Q: The target is the transcription elongation factor Spt5: MIYTVRTTSGREEIVIDIIMTKVKNEGLGIKAVFHPAELKGYIFIEGKLGDIYKAVQGLLHIKGVIDKPVNLSEIQHFLERKKDKIKIEKEDIVEIIGGPFKGERGKIERIDKVKDEVTVELLEAAIPIPVTISSELVKLVKRHKTEPSETQETEAKKEGSVFDKLGE

The starting design is an 86-residue minibinder: NQPAYFFKFRGVYFYAFGIPSFAVAKLFKPYAQFLLENEDGDEEEEELLREFYELFKRLVEAMEEGASEEELEEIFRKALEVAEKQ

Here is the predicted structure of the unmutated complex.
């Protein structure tokens, strides 16, 4: 089974190296560990769930293990990133097309252009859980608006956003 | 136990103990194909991608045919050699 482990963004490769050393030294039932660069803050581990918990125990930069196994078609779709160049906006309804939440639908709550991430509130979860994933892992299902307000106010908003970035 | 294999190829950072599983091998074949269809590299990089694709294609086919672990490991080691040339 392949499982997802949450990490600090930017530490994925370091975490993998440490995990692999621990797996070798302790003989854990881990078959593979990998990270696609576009899926920041997540790594994938193939192995027994109990051994995955042992492999990550006590490690820095581990934020948690997601118990739900991933489907390889979900990971494969993520790795084919270049075909999904869509412009996602706040309040859009999207479907997650890769990672552990594939097939879930949610509303865009936040967009982080610096990290190329989006925060999605899952619509069908029993508890509203926001998840932050790479913007390339979402597919537009329904645009949040049918109004033509983008024609002029988009330019004004864009200029304001540019000034905020330049002030940093 | 089994030897550990490492590669970093086109934005994927990967470790495995032994040869990769059928599930993982099936993942990397179409990924290499996608890169071949959509990447603007020089001729050397394109040739490496093509070799990587063909080797993982062979790996998947050999797994489907029930090839021995020794045969699968040889195919995978060749793919690792291609990935290290980057």
């Amino acid at each position: 089974m392949i499982y997802t482990v949450r990490t600090t963004s930017g530490r994925e490769e370091i975490v993998i190296d440490i995990i692999m050393t621990k797996v070798k030294n302790e003989g854990l039932g881990i078959k593979a560990v990998f990270h696609p660069a576009e899926l920041k803050g997540y790594i994938f581990i193939e192995g027994k769930l109990g051994d995955i918990y042992k492999a990550v125990q006590g490690l820095l930069h581990i934020k948690g293990v997601i118990d739900k196994p991933v489907n390889l078609s979900e990971i494969q779709h993520f790795l084919e990133r270049k075909k999904d160049k869509i412009k996602i906006e706040k309040e859009d309804i999207v479907e997650i097309i890769g990672g552990p939440f594939k097939g879930e639908r949610g509303k865009i709550e936040r967009i982080d252009k610096v990290k190329d991430e989006v925060t999605v509130e899952l619509l069908e979860a029993a508890i509203p859980i926001p998840v932050t994933i790479s913007s390339e892992l979402v597919k537009l299902v329904k645009r949040h608006k049918t109004e033509p307000s983008e024609t002029q106010e988009t330019e004004a908003k864009k200029e304001g956003s540019v000034f905020d970035k330049l002030g940093e | 136990n089994q030897p550990a294999y490492f590669f970093k190829f086109r934005g994927v950072y990967f470790y495995a103990f032994g040869i990769p599983s059928f599930a993982v091998a099936k993942l990397f074949k179409p990924y290499a194909q996608f890169l071949l269809e959509n990447e603007d590299g020089d001729e050397e990089e394109e040739e490496l991608l093509r070799e990587f694709y063909e080797l993982f294609k062979r790996l998947v086919e050999a797994m489907e045919e029930g090839a021995s672990e020794e045969e699968l490991e040889e195919i995978f080691r060749k793919a690792l050699e291609v990935a290290e040339k980057q």

Where do they meet?

A: The binder's second strand pairs with the target's strand around Lys31 to His35. Its side chains reach that strand and a target helix running through Glu13 to Lys24, while the binder's first helix lies against the target's Leu72 to Glu80. All structures and binding changes here are computed predictions, not measurements.

Q: The first step puts F17H and L27M into the binder. Is it stronger or weaker than the starting design?

A: Weaker, by prediction, with no reliable pose. The binder's Phe17 normally rests on the target's Met20, Val23 and Lys24, and its Leu27 on the target's Phe34, Ile75, Gln76 and Leu79. A polar histidine may suit that greasy first patch poorly, but either mutation could be responsible.

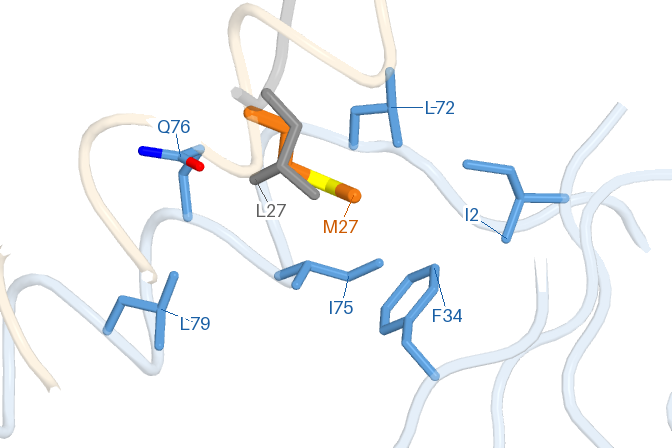
L27M near the target's Phe34, Ile75 and Leu79, with the old side chain gray, the new one orange and target residues blue. Here and below, any dashes link polar atoms that lie close in one sampled model; the description keeps to bonds found in a majority of the models.

Q: How do F14E and F34L affect recognition of the target?

A: Predicted recognition suffers badly, and the binder's placement becomes uncertain. In the starting design, its Phe14 covers the target's Ala32 and Phe34, and its own Phe34 lies against the target's Glu80 and Lys83. Putting a charge against that nonpolar strand surface is plausibly costly, though the two mutations are not separated.

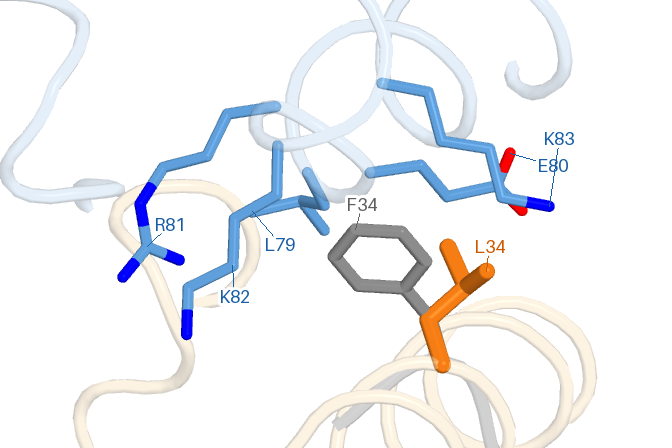
F34L laid onto the earlier design's pose, near the target's Glu80 and Lys83.

Q: Are S21G and A23I an improvement?

A: No, a predicted step backward. The binder's Ser21 hydrogen-bonds to the target's Glu46, and glycine does so through its backbone. Ile23 meets the target's Ile2, whereas Ala23 touches its Leu72. The binder also loses the bonds from Lys8 and Tyr13 to the target's Glu13 and Asp17, so a looser loop or bulkier helix may disturb the wider fit.

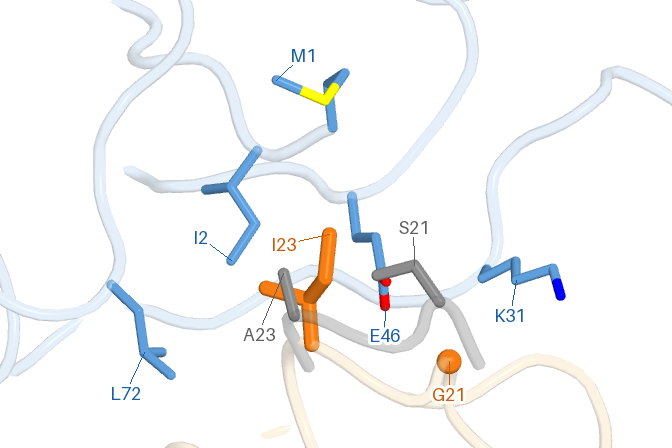
A23I and S21G with the target's Ile2, Glu46 and Leu72.

Q: Is binding enhanced by K26N and L35T?

A: No, it is predicted to be essentially unaltered. Both positions lie in the binder's first helix and have no lasting contact with the target before or after, which probably explains the tolerance.

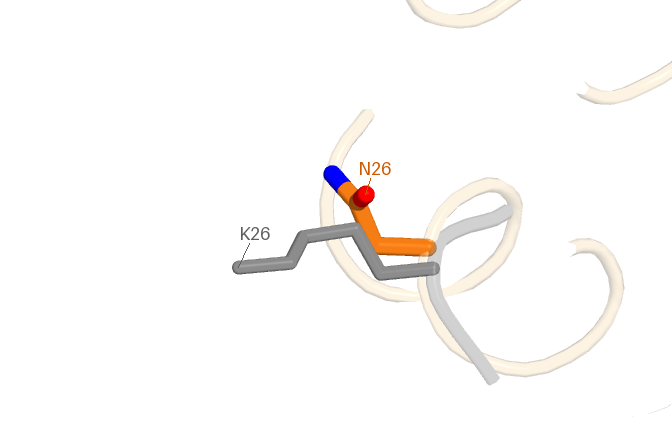
K26N, with no target residue close enough to be drawn.

Q: Could A4M and Y13R boost affinity?

A: Predicted affinity stays level. On the binder's first strand, Ala4 only grazes the target's Lys24, while Met4 reaches its Met20. Arg13 keeps the backbone bond to the target's His35 and forms a salt bridge with its Glu13, but gives up tyrosine's contacts with Ile16 and Asp17. The binder's Lys8 loses its own bridge to Glu13, so gains and losses may cancel.

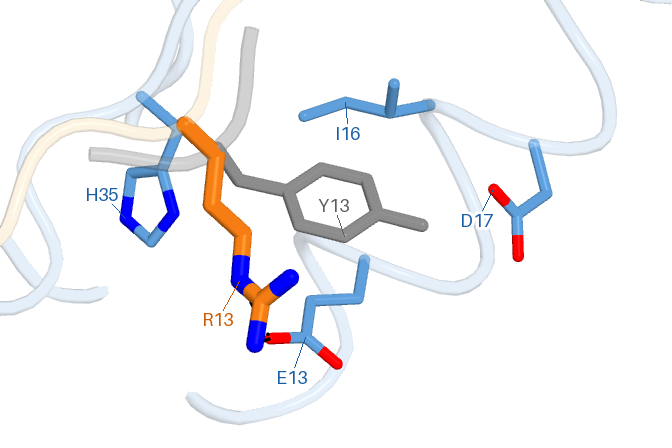
Y13R with the target's Glu13, Ile16, Asp17 and His35.

Q: Do P30N and D40E make a stronger binder or a weaker one?

A: A stronger one, as modelled, and this becomes the best design so far. The binder's Pro30 simply leans on the target's Gln76, whereas Asn30 adds a hydrogen bond to it. Amides pair well, and removing proline may also ease the helix. Loop position 40 stays clear of the target, so Asn30 is the likelier cause, though it is not isolated. The gain comes despite weakened contact with the target's Asp17 and Leu72.

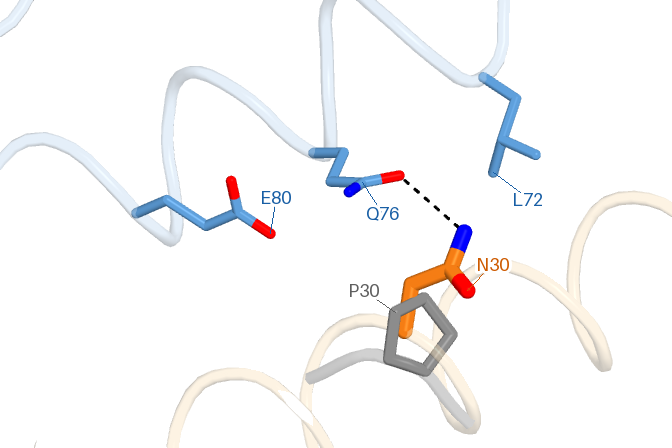
P30N with the target's Leu72, Gln76 and Glu80.

Q: With those two carried forward, what do F14V and A16Y do to recognition?

A: It is predicted to suffer. The binder's Val14 still touches the target's Phe34 but no longer reaches Ala32. Tyr16 takes up contact with Ala32, which the original alanine only brushes, while the binder's Leu27 comes off the target's Phe34. A ring at 16 apparently cannot make up for one removed at 14.

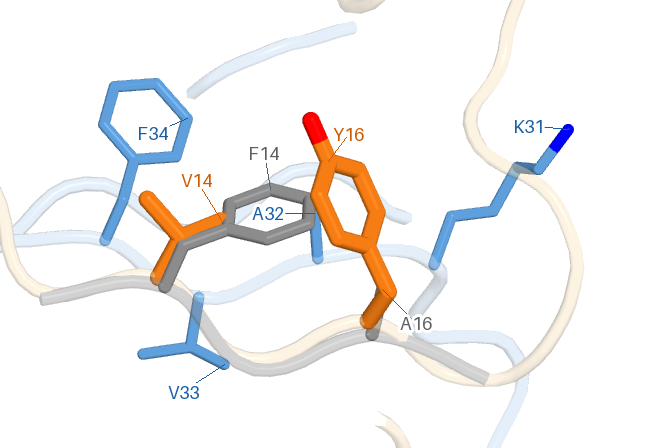
F14V and A16Y along the target's Lys31 to Phe34.

Q: Do Y13E and N30Q improve on the best design so far?

A: No, they are predicted to be roughly equal. The binder's new Glu13 sits near the target's Glu13, an unfavorable pairing of charges, yet keeps its backbone bond to the target's His35. Gln30 touches the target's Gln76 without asparagine's hydrogen bond. The contacts do not explain why this costs so little, but they caution against crediting that bond too much.

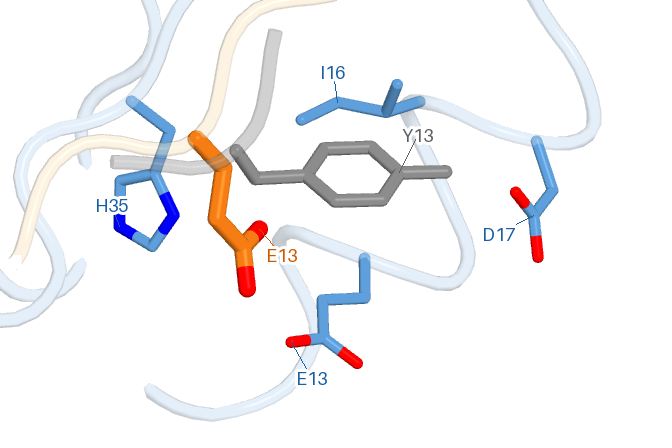
Y13E with the target's Glu13, Ile16, Asp17 and His35.

Q: Do L27M and F34Q enhance binding?

A: No, predicted binding is about the same, although the pose shifts. The binder's Met27 keeps leucine's contacts with the target's Phe34 and Ile75 but drops Gln76. Its Gln34 keeps the target's Glu80 and drops Lys83. Methionine seems an adequate nonpolar substitute, which points toward F17H as the trouble in the first step.

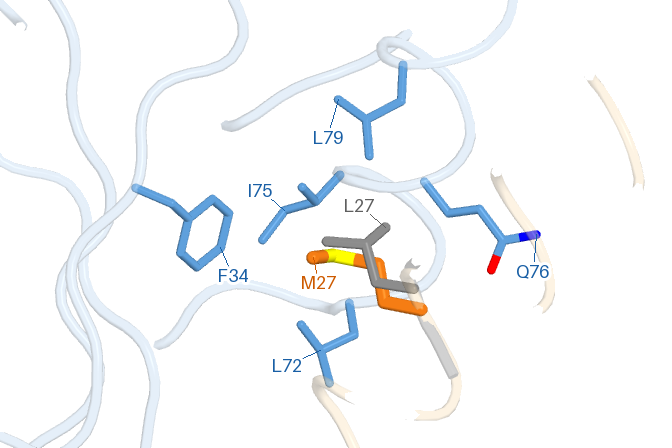
L27M with the target's Phe34, Leu72, Ile75, Gln76 and Leu79.

Q: Could G11A and F34I raise affinity?

A: No, predicted affinity falls sharply, and no trustworthy pose emerges. The binder's Gly11, in the loop before its second strand, normally makes a backbone hydrogen bond with the target's Ala37. Glycine allows backbone angles that alanine resists, so that turn may be strained. Isoleucine also suits a helix less well and replaces the ring beside the target's Glu80, so the blame is unresolved.

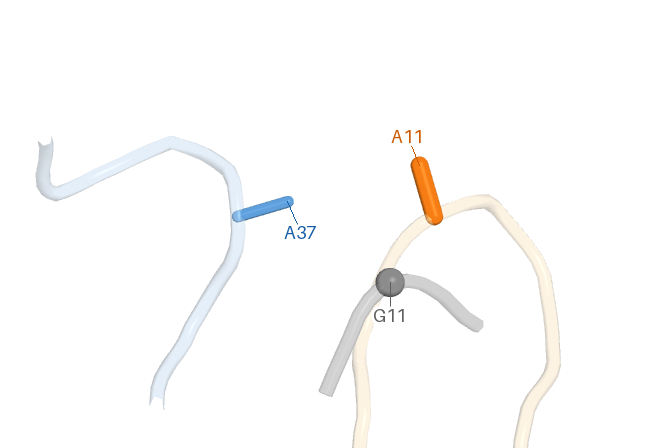
G11A laid onto the earlier design's pose, beside the target's Ala37.

Q: Is the binder stronger or weaker with A16T and F34W?

A: Much stronger, by prediction, making it the best design so far. Where the binder's Ala16 hardly meets the target, Thr16 hydrogen-bonds to the backbone of the target's Lys31, and the binder's Phe17 gains a backbone bond to that residue too. Threonine favors strands and may secure this end of the pairing. Trp34 offers a broader ring to the same target residues, Glu80 and Lys83. Either or both could supply the gain.

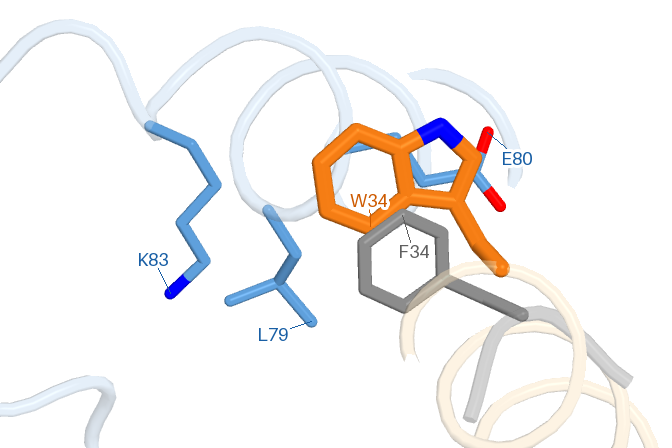
F34W with the target's Leu79, Glu80 and Lys83.

Q: Building on that design, how does recognition respond to S21F and N30D?

A: It declines in the prediction. The binder's Phe21 lies against the target's Lys31 and Glu46 but cannot replace serine's hydrogen bond to Glu46. Asp30 loses asparagine's bond to the target's Gln76 and only skims Gln76 and Glu80, perhaps repelled by the latter's negative charge.

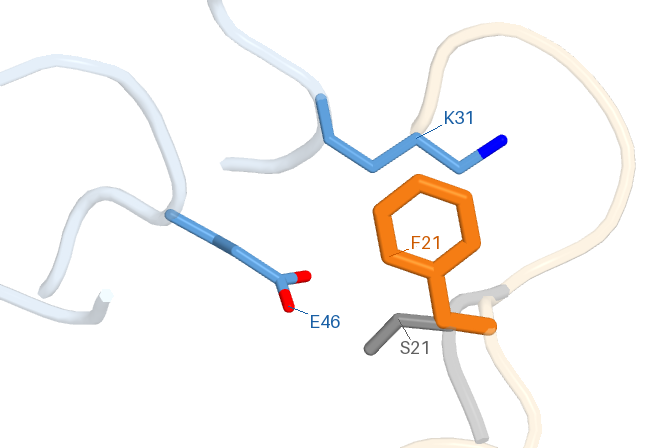
S21F with the target's Lys31 and Glu46.

Q: Are A4I and V12I an improvement?

A: Yes, a predicted improvement, and the new best design so far. The binder's Ile4 reaches the target's Lys24, where alanine has no consistent contact. Ile12 keeps valine's contact with the target's Leu79 and adds its Phe34, and the binder's Tyr13 settles against the target's Asp17. Both mutations add nonpolar bulk in a branched shape that suits strands, plausibly filling gaps.

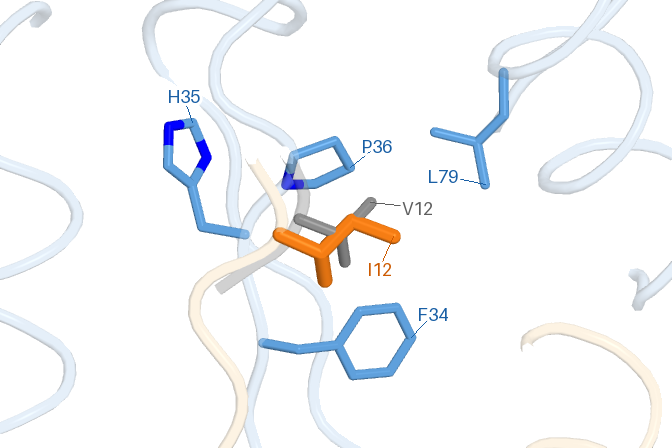
V12I with the target's Phe34, His35, Pro36 and Leu79.

Q: With both isoleucines kept, is binding enhanced by F14I and G41L?

A: No, predicted binding is greatly diminished. Like valine earlier, the binder's Ile14 touches the target's Phe34 but misses Ala32. The binder's Ile12 also loses its packing, and Gly11 its bond to the target's Ala37. Loop position 41 has no regular target contact either way, although replacing glycine could affect the fold. The recurring losses suggest that position 14 needs its flat ring.

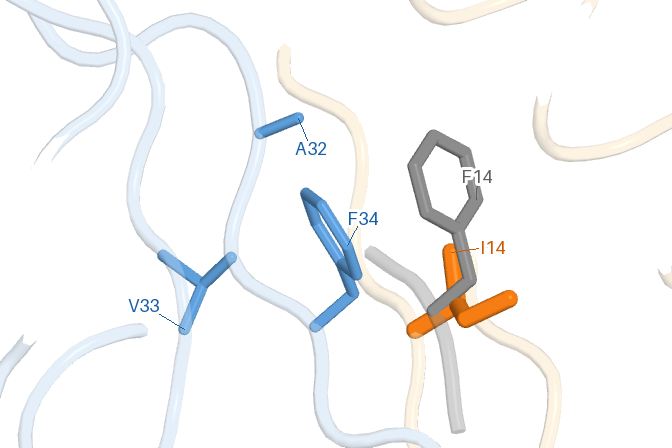
F14I with the target's Ala32, Val33 and Phe34.

Q: Could Y13W and G18Y boost binding?

A: No, a large drop is predicted. The binder's Trp13 keeps the target's Glu13 and His35 but loses Ile16 and Asp17. Tyr18 finds no stable partner, where glycine sits lightly against the target's Lys31, and the binder's neighboring Phe17 loses a backbone bond to Lys31. Since position 13 has accepted arginine and glutamate, the lost loop glycine is a suspect, though tryptophan's bulk may also matter.

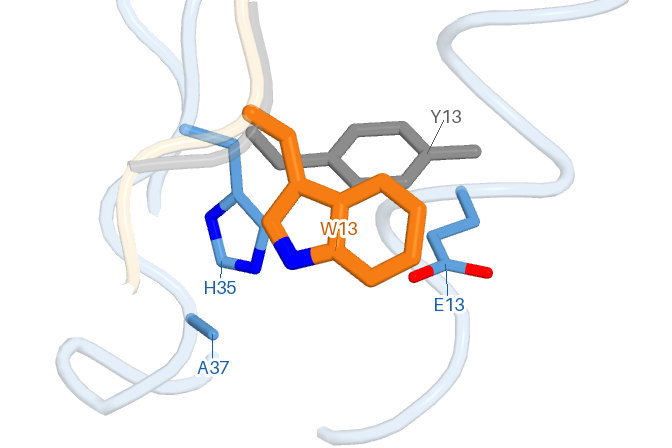
Y13W, with the old binder laid onto the new pose, near the target's Glu13, His35 and Ala37.

Q: Do I12A and T16F give a stronger or a weaker binder?

A: A far weaker one, as modelled. The binder's Ala12 is too short to keep isoleucine's contacts with the target's Phe34 and Leu79. Phe16 touches the target's Ala32 but has no hydroxyl to bond with the Lys31 backbone. Interactions disappear at both ends of the binder's strand, and either loss could matter.

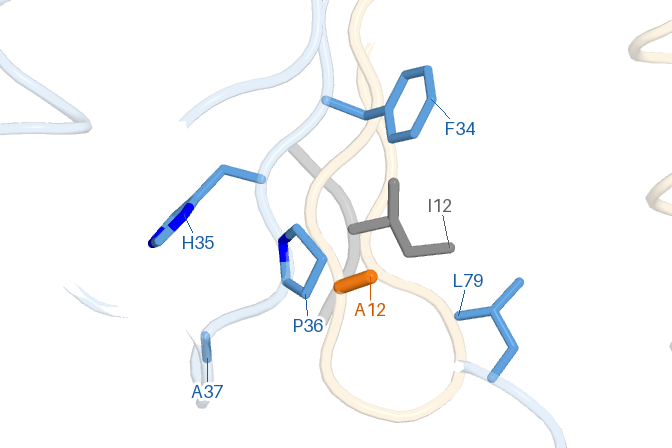
I12A with the target's Phe34, Pro36 and Leu79.

Q: What happens to recognition with Y13R and L27M together?

A: It looks essentially the same in the prediction. The binder's Arg13 again trades contacts with the target's Ile16 and Asp17 for a salt bridge to Glu13. Met27 keeps only the target's Leu72, releasing Ile75, Gln76 and Leu79. The binder's Asn30 leaves the target's Gln76, but its Tyr31 moves in and its Ile12 gains the target's Pro36, which may compensate.

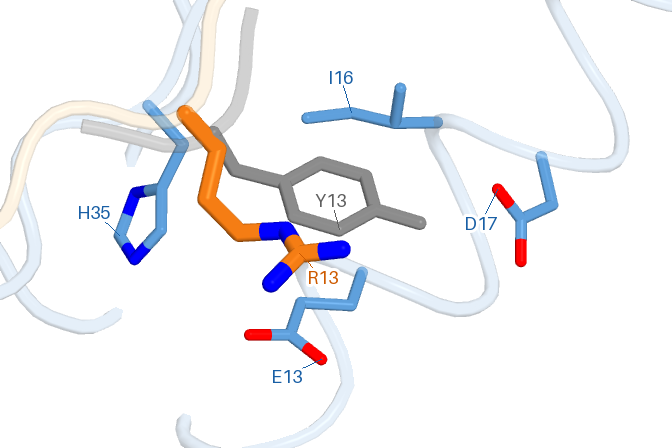
Y13R with the target's Glu13, Ile16, Asp17 and His35.

Q: Do I12L and N38E improve on the best design so far?

A: No, they are a predicted setback. The binder's Leu12 meets the target's Pro36 instead of Phe34 and Leu79, suggesting that branching matters as well as size. In the first helix, Asn38 has no lasting partner, whereas Glu38 forms a salt bridge with the target's Lys87 but also approaches its like-charged Asp84, possibly cancelling the benefit.

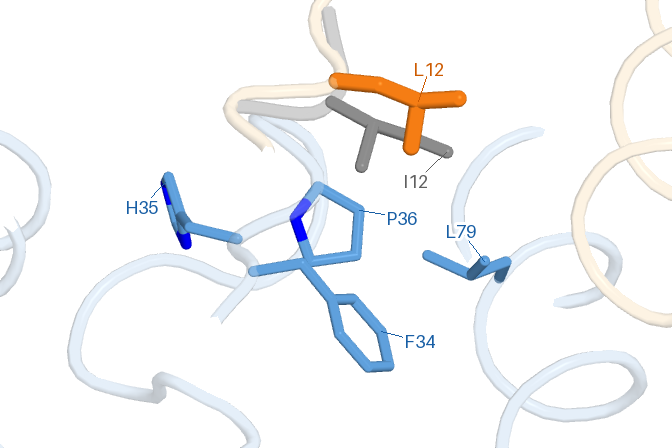
I12L with the target's Phe34, His35, Pro36 and Leu79.

Q: Which design is best overall?

A: The one from the A4I and V12I step, which also carries P30N, D40E, A16T and F34W. It is predicted to bind far better than the start, with a confidently modelled interface.

Its sequence is: NQPIYFFKFRGIYFYTFGIPSFAVAKLFKNYAQWLLENEEGDEEEEELLREFYELFKRLVEAMEEGASEEELEEIFRKALEVAEKQ

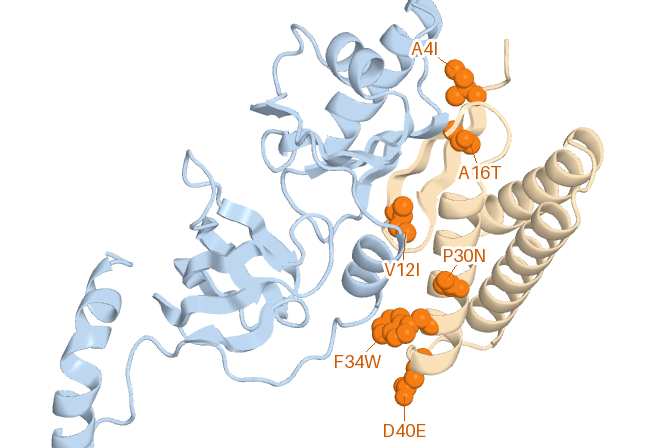
The whole final complex, with the target pale blue, the binder pale orange and the side chains that differ from the start as orange spheres.

Q: What does this target want from a binder?

A: The predictions favor a strand whose backbone pairs with the target's Lys31, Val33, His35 and Ala37. On the binder, they favor Ile12 and Phe14 over the target's Phe34, Tyr15 and Phe17 against the helix around its Met20, and Ile4 by its Lys24. Small hydroxyl side chains suit binder positions 16 and 21, bonding to the target's Lys31 backbone and Glu46.

In the binder's helix, they favor leucine or methionine at 27, a neutral amide at 30 facing the target's Gln76, and tryptophan at 34 against its Glu80. Binder position 13 accepts tyrosine or either charge.

They disfavor losing the binder's ring at 14 or 17, alanine or leucine at 12, aromatics at 16 or 21, aspartate at 30, and replacing the glycines at 11 and 18. Because the mutations come in pairs, each single-position preference remains an inference.